# An antibody Fv against a DUF721 domain-containing protein

The target was a bacterial DUF721 domain-containing protein: MLAWPLACGHAVSKRTRAVDFAQGILRVEVPDAGWRTELQVLAPRYLAVMNRYTSESVKRIEFVTRPEQVQR

The starting Fv, with heavy chain (HC) and light chain (LC) each numbered sequentially: VH: QVQLVQSGAEVKKPGASVKVSCKASGYTFDFYDIHWVRQAPGQGLEWMGRIINDRDETKYAPRLQDRVTMTRDTSTSTVYMELSSLRSEDTAVYYCASGLFTLAYWGQGTTVTVSS VL: DVVMTQSPLSLPVTLGQPASISCKSSQSLVSDDGYTSLNWFQQRPGQSPRRLIYQLSVRSPGVPDRFSGSGSGTDFTLKISRVEAEDVGVYYCLQRGDDYDLFGQGTRLEIK

Predicted starting complex, target first:
């Protein structure tokens, strides 16, 4: 299922990852809380685009932050 | 939360260079681009350029690209803007700004005065 | 050269009335992230600019719903449905391109 990159665009898709899709809920991993806040505002737009490319409707997107890792 | 804190005011002579810093905190530095925008007294906003932090790649406004350099120091979460060959018309407030899509977060501004 | 043109440059408005600001690009710029097209900023007197609208019509967090953005191609509009005293300031459009961004000249909104 590759609809997330088409909906969110190149720059966003490089820094996010669709990690699960079940029962109409797409879970997308994002880098931090700032990303989650910004992308939640755009969720209706992303849903509209993705539902053009999937046979099963995406009802909602859940943005989850990455687990914080030890210093890089 | 997210803060962009800039270095202090500068007074320079024509022909000199100025280097303004912008320290970012409250987010993961490499996942956000930093932009520079200036505003001459009584004038509008002028976009100067951006640095793409996860690739250390820069894009500059065509009018400024031969005089502006933007660099980063990831270890201190700081971006620098250097403007060379200063002229009186470079007198302005210089802002850094950042955000996922566009300029959601703004620094406090740094006044640079170029006078003989 | 690509130019962003705002009109009007000065906009006196009666409190409680609607306001409309136009932004036109001399040519359409392709966004480098697929969704960055036209953005609107507010600068209140003595303050740093504040993002109001991005990606044409999306309000930033905390921006009241009386602000809306619209447009297509090269023609874009910011609307304020009911102007309040706190809306005084200068409004800028910004179009993001692949290589560089462009601000409009600004529109000064005043209460008359």
């Amino acid at each position: 299922m590759l609809a997330w990159p088409l909906a969110c665009g190149h720059a966003v898709s490089k820094r996010t990852r669709a990690v699960d899709f079940a029962q109409g809920i797409l879970r997308v991993e994002v880098p931090d809380a700032g990303w989650r806040t910004e992308l939640q505002v755009l969720a209706p737009r992303y849903l509209a685009v993705m539902n053009r490319y999937t046979s099963e409707s995406v009802k909602r997107i859940e943005f989850v932050t990455r687990p914080e890792q030890v210093q890089r | 939360q997210v803060q962009l804190v800039q270095s202090g005011a500068e007074v320079k002579k024509p022909g000199a260079s100025v280097k303004v810093s912008c320290k970012a905190s409250g987010y993961t530095f490499d996942f956000y681009d930093i932009h520079w925008v200036r505003q001459a007294p009584g004038q509008g906003l002028e976009w100067m350029g951006r640095i793409i932090n996860d690739r250390d790649e820069t894009k500059y406004a065509p009018r400024l690209q031969d005089r502006v350099t933007m660099t980063r120091d990831t270890s201190t979460s700081t971006v620098y803007m250097e403007l060379s060959s200063l002229r009186s018309e470079d007198t302005a407030v210089y802002y850094c700004a950042s955000g996922l899509f566009t300029l959601a977060y703004w620094g406090q501004g740094t006044t640079v005065t170029v006078s003989s | 050269d690509v130019v962003m043109t705002q009109s009007p440059l000065s906009l006196p408005v009666t409190l409680g009335q609607p306001a409309s600001i136009s932004c036109k690009s001399s040519q359409s710029l392709v966004s480098d992230d697929g969704y960055t097209s036209l953005n609107w900023f507010q600068q209140r007197p003595g303050q740093s600019p504040r993002r109001l609208i991005y990606q044409l019509s999306v309000r930033s967090p905390g921006v009241p719903d009386r602000f809306s953005g619209s447009g297509s191609g090269t023609d874009f509009t910011l609307k304020i449905s009911r102007v309040e005293a706190e809306d005084v300031g200068v409004y800028y459009c910004l179009q993001r391109g692949d290589d560089y961004d462009l601000f409009g000249q600004g529109t000064r909104l005043e209460i008359k």

All structures and binding outcomes here came from computed models of the complex, and none was measured.

## The surface around target Trp35

We began with HC L100F + LC Y54A, a variant predicted to bind less tightly than the starting sequence. HC Leu100 had rested against the target's Trp35, Glu38 and Leu39, while LC Tyr54 hydrogen-bonded to Glu38 and covered Leu42. The variant could not be placed reliably, so crowding from phenylalanine and loss of the tyrosine ring both remained possible causes.

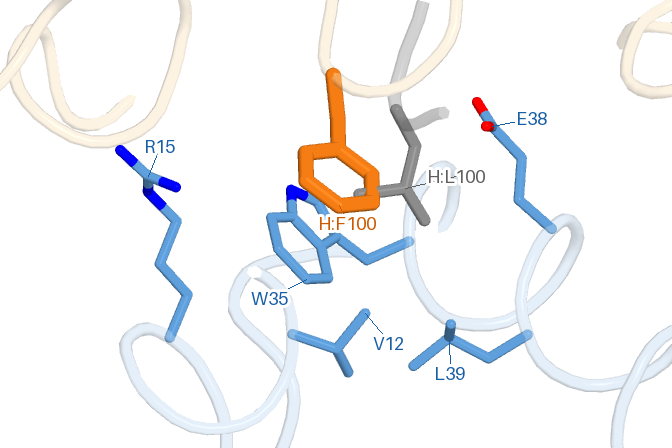
HC L100F near target Trp35, Glu38 and Leu39, with the old side chain gray, the new one orange and target residues blue. In every panel, a dashed line is a polar contact in that particular model; the discussion ignores those that don't recur across predictions.

The HC F31L + Y32R variant was predicted to bind less avidly than the parent sequence. Both original rings had leaned on target Trp35, and HC Tyr32 also hydrogen-bonded to Asp32 and the Trp35 backbone. No dependable pose emerged, but losing both rings plausibly cost packing.

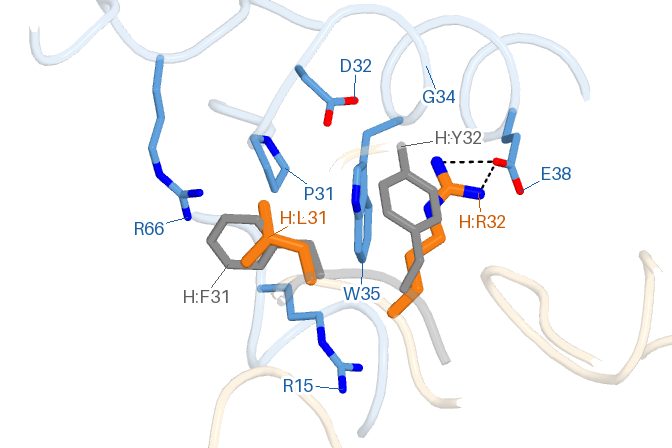
HC F31L + Y32R near target Pro31, Asp32 and Trp35.

With HC T28Y + F31R, the target was expected to find a looser partner. HC Thr28 had hydrogen-bonded to target Asp32, and HC Phe31 had lain against target Arg15, Pro31 and Trp35. The new pose was uncertain, although an arginine beside the target's Arg15 could invite repulsion.

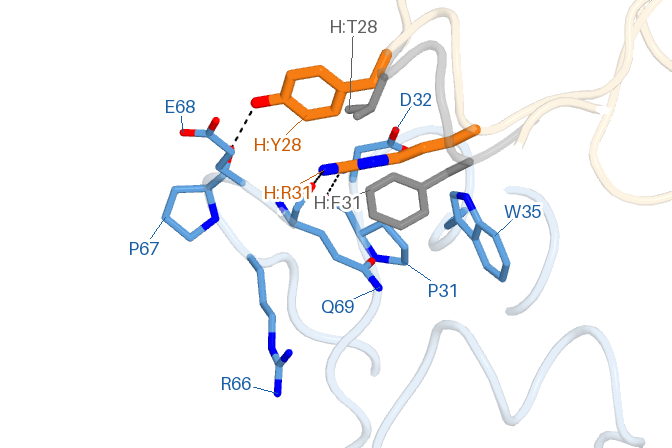
HC T28Y + F31R near target Pro31, Asp32, Trp35 and Arg66.

## Target Glu38, Arg15 and their surroundings

Once the binder acquired HC A104R + LC V58A, the modelled complex was far more stable. HC Ala104 had scarcely reached target Glu38, whereas arginine lay against it and formed a salt bridge. LC Ala58 gave up valine's packing on target Leu42, and LC Gln55 lost a hydrogen bond to target Arg45, but HC Phe101 and LC Tyr54 closed in on Glu38. The charge pair was an attractive explanation, though untested by itself. This variant became the parent sequence.

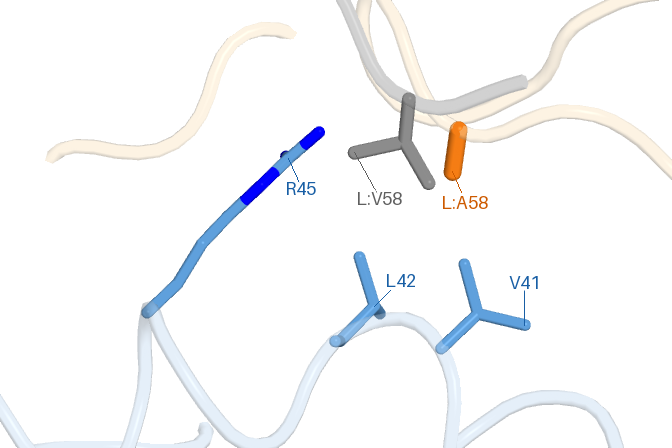
LC V58A beside target Val41, Leu42 and Arg45.

Following HC D33S + R104K, the predicted complex was much less stable. Lysine kept the salt bridge to target Glu38 but lacked arginine's packing, and HC Ser33 lost aspartate's salt bridge to target Arg15. Either loss could have mattered.

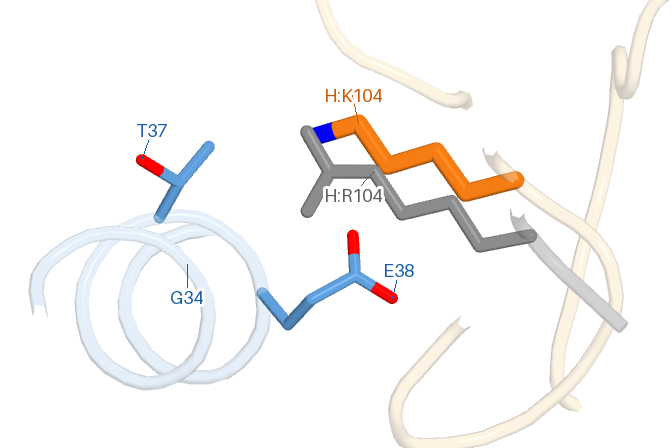
HC R104K beside target Thr37 and Glu38.

Taken together, HC D54A + LC Y54E was computed to bind far less tightly. Alanine removed another salt bridge to target Arg15, while glutamate replaced a ring lying across target Glu38, Val41 and Leu42. With no trustworthy pose, repulsion from Glu38 was only an inference.

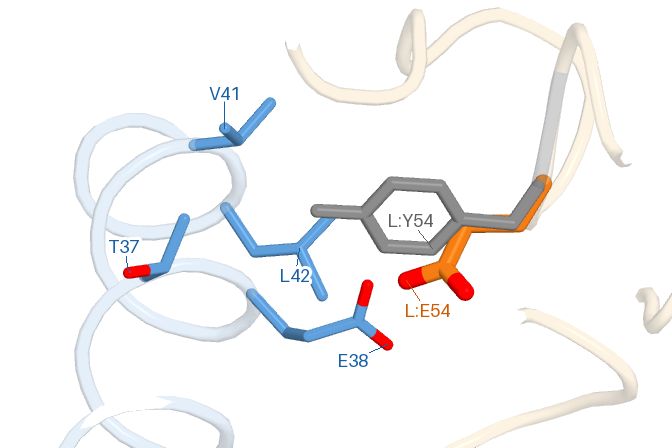
LC Y54E, laid onto the parent sequence's pose, beside target Glu38, Val41 and Leu42.

The HC T28P + Y32N variant was expected to bind less avidly. Proline, having neither a hydroxyl nor a backbone NH, touched target Asp32 without threonine's hydrogen bonds. Asparagine only grazed target Asp32 and Trp35, and HC Phe31 also slipped off Trp35. This patch appeared to need both hydrogen bonding and reach.

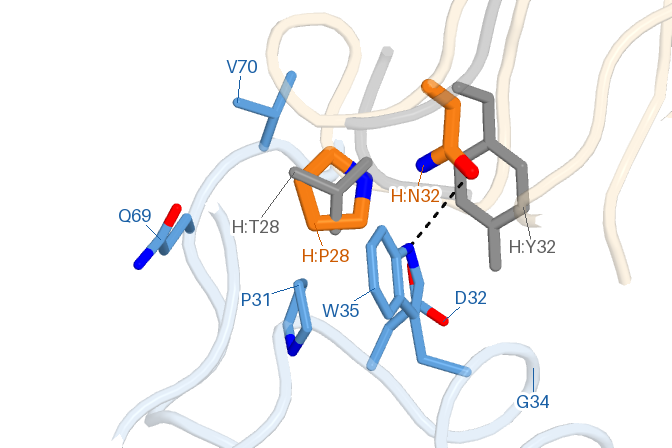
HC T28P + Y32N beside target Asp32 and Trp35.

Engineering in HC D54Q + R55W made a looser predicted partner. Tryptophan packed against target Lys14, removing a close pairing of positive charges. Glutamine, however, offered target Arg15 only a hydrogen bond in place of a salt bridge, and HC Phe31 lost its packing on target Trp35. Those losses may have outweighed the relief.

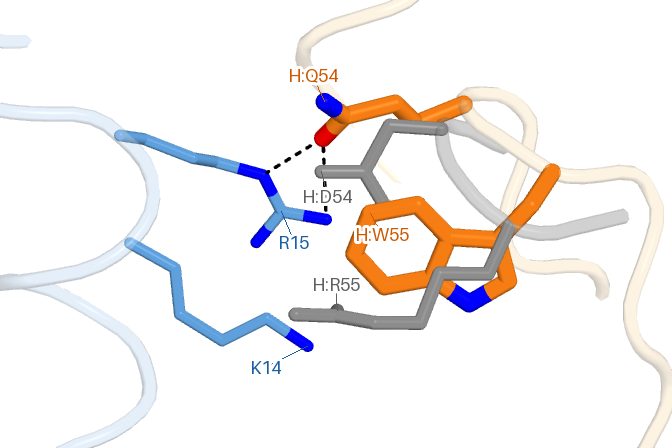
HC D54Q + R55W beside target Lys14 and Arg15.

## The light chain's footprint and the neighbouring HC loops

With LC Y35Q + L56V, the computed complex was more stable. In the parent sequence, LC Tyr35 merely brushed target Tyr46. Glutamine hydrogen-bonded to the target's Ala7 backbone and settled against Gly9, where the lack of a side chain lets a slender polar group approach. LC position 56 made no lasting contact either way, leaving its share unknown. Both substitutions were carried forward.

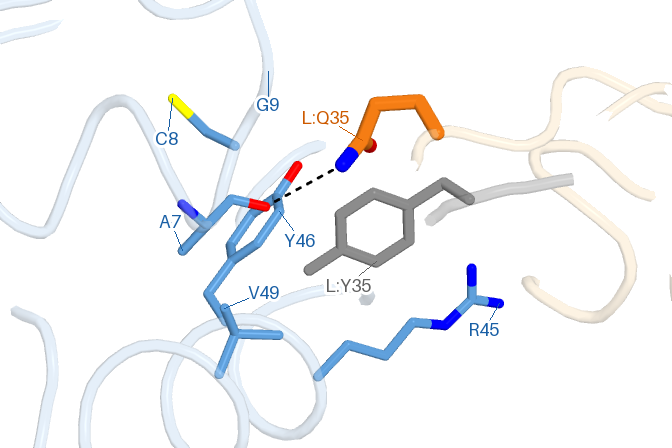
LC Y35Q near target Ala7, Gly9 and Tyr46.

Following HC D54G + LC Y54W, the modelled complex was far less stable. Glycine abandoned the salt bridge to target Arg15. Tryptophan covered target Glu38, Val41 and Leu42 but lost tyrosine's hydrogen bond to the Glu38 backbone, and HC Phe31 and Leu100 each shed some packing. A larger ring apparently could not compensate.

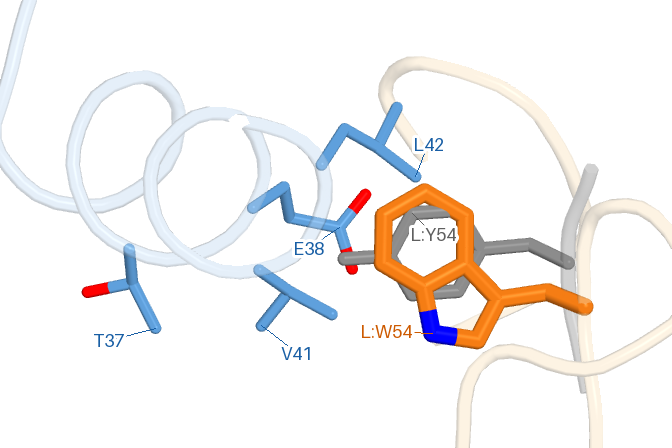
LC Y54W beside target Glu38, Val41 and Leu42.

As a pair, HC L100V + LC Q35M was predicted to bind about as tightly as the parent sequence, which we kept. Valine retained target Trp35 and Glu38 but fell short of Leu39. Methionine stayed against target Gly9 without the Ala7 hydrogen bond. These losses were either minor or offset by something the contacts did not reveal.

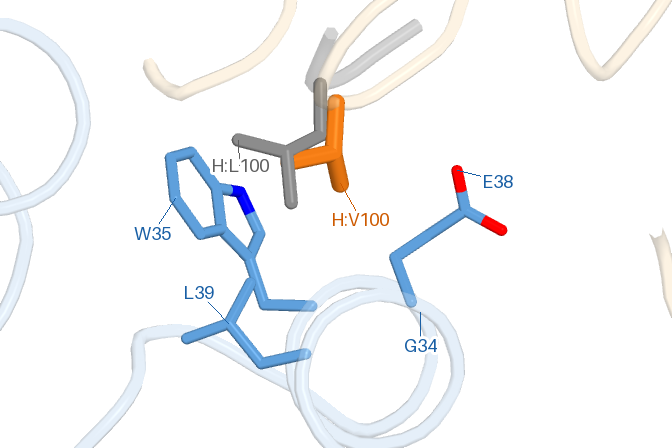
HC L100V beside target Trp35, Glu38 and Leu39.

The HC R104A + LC Q35Y variant, restoring two starting residues, was predicted to bind much less avidly. The salt bridge to target Glu38 vanished. Tyrosine still hydrogen-bonded to target Ala7 but left Gly9, and LC Asp33 lost its hold on target Gly9 and His10. This supported a role for HC Arg104 without separating the two substitutions.

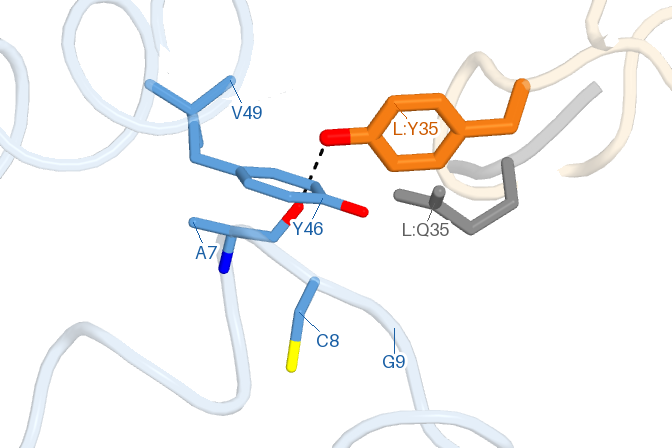
LC Q35Y near target Ala7, Cys8 and Gly9.

Given HC L100V + LC S60T, the target was expected to find a tighter partner. Valine again traded leucine's broader reach for target Trp35 and Glu38 alone, and LC position 60 stayed clear of the target. LC Ala58 gained packing on target Leu42, while HC Phe31 lost packing on Trp35. These shifts did not clearly explain the gain. The variant became the parent sequence.

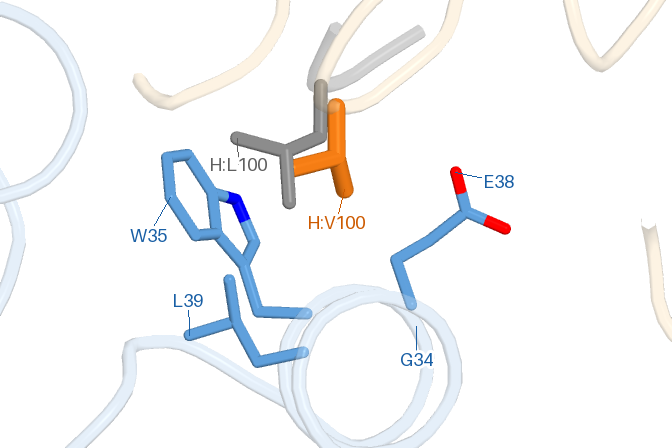
HC L100V against target Trp35 and Glu38, with Leu39 nearby.

## The rim around target Asp32 and Lys14

After HC F31D + LC Q55I, the predicted complex was less stable. Aspartate formed a salt bridge with target Arg66 but lost phenylalanine's packing on Arg15 and Arg66. Isoleucine reproduced glutamine's contacts with target Leu42 and Arg45, although LC Ala58 left Leu42. A new charge pair perhaps could not repay the lost nonpolar surface.

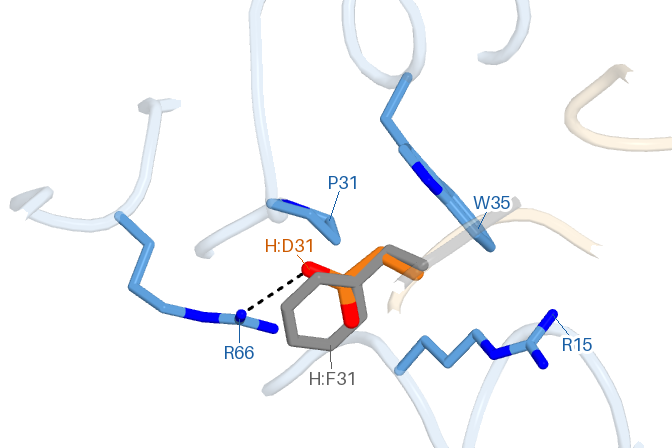
HC F31D near target Arg15, Pro31, Trp35 and Arg66.

Following HC T28L + LC Y54H, the modelled complex again lost stability. Leucine packed on target Pro31 and Asp32 and kept the backbone hydrogen bond, but lacked threonine's hydroxyl. Histidine only skimmed the target's Glu38 and Leu42, where tyrosine had been firmly seated. Both sites thus gave up a hydrogen bond, a plausible cost.

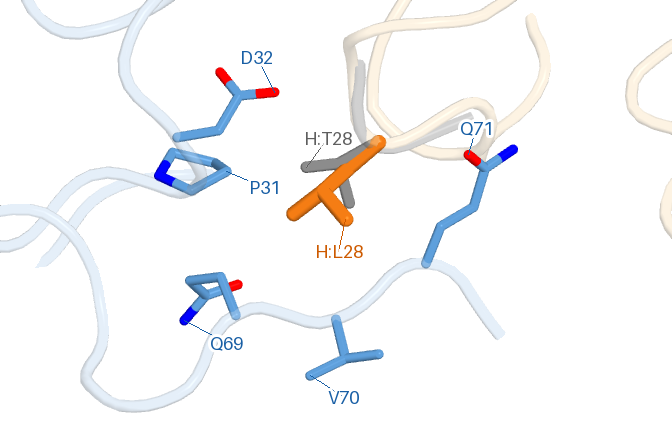
HC T28L beside target Pro31 and Asp32.

Together, HC R55Q + V100T was computed to bind about as tightly as the parent sequence. Glutamine removed the positive charge near target Lys14. Threonine, shaped like valine, preserved its packing and added a hydrogen bond to target Glu38. Shedding water from that hydroxyl may have cancelled the benefit, and neither substitution was retained.

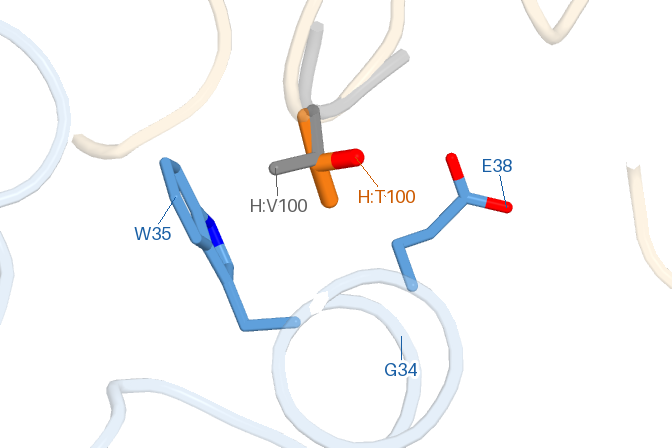
HC V100T beside target Trp35 and Glu38.

The HC Y27F + R55V variant was likewise expected to bind about as well. Either ring at HC position 27 only grazed target Asp32, and valine withdrew from target Lys14 altogether. The like-charge pairing therefore seemed to cost little, and the parent sequence stood.

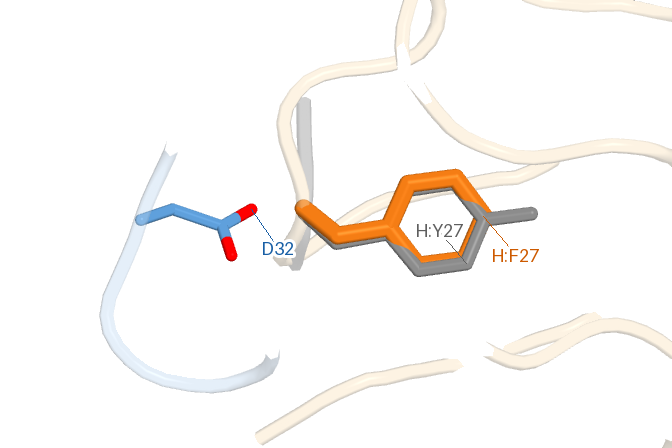
HC Y27F near target Asp32.

## The interface as a whole

The best design carried HC L100V + A104R and LC Y35Q + L56V + V58A + S60T. It was predicted to bind far better than the start, with moderate confidence in its modelled interface.

Its sequence was: VH: QVQLVQSGAEVKKPGASVKVSCKASGYTFDFYDIHWVRQAPGQGLEWMGRIINDRDETKYAPRLQDRVTMTRDTSTSTVYMELSSLRSEDTAVYYCASGVFTLRYWGQGTTVTVSS VL: DVVMTQSPLSLPVTLGQPASISCKSSQSLVSDDGQTSLNWFQQRPGQSPRRLIYQVSARTPGVPDRFSGSGSGTDFTLKISRVEAEDVGVYYCLQRGDDYDLFGQGTRLEIK

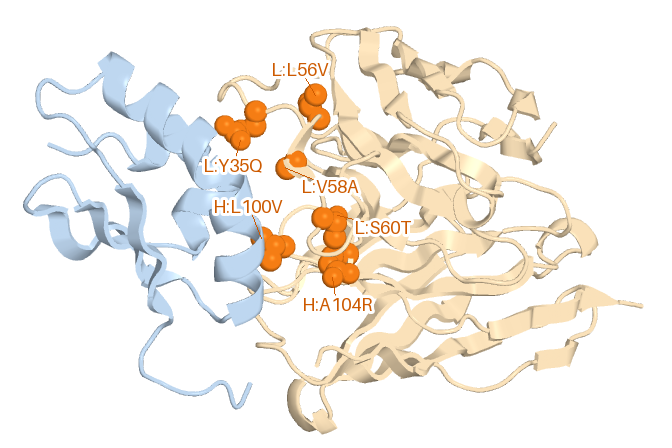
The final complex, with the target pale blue, the binder pale orange and side chains that differ from the start as orange spheres.

Since substitutions always came in pairs, each positional preference remained an inference. The predictions favored opposite charges at two sites: HC Asp33 and Asp54 facing target Arg15, and LC Arg51 facing target Glu38. They also favored HC Arg104, although its salt bridge to Glu38 in earlier models was not evident in the final one.

Along the target's helical face from Trp35 to Leu42, they favored aromatic rings at HC Tyr32, HC Phe101 and LC Tyr54, with a compact side chain at HC position 100. At the edges, HC Thr28 supplied hydrogen bonds to target Asp32, HC Phe31 covered target Arg15 and Pro31, and a slender side chain at LC position 35 suited target Gly9.

HC position 55 appeared permissive. The predictions argued against neutralizing the aspartates facing Arg15, removing the hydroxyl at HC Thr28, or replacing HC Phe31, HC Tyr32 or LC Tyr54, the last even with another ring.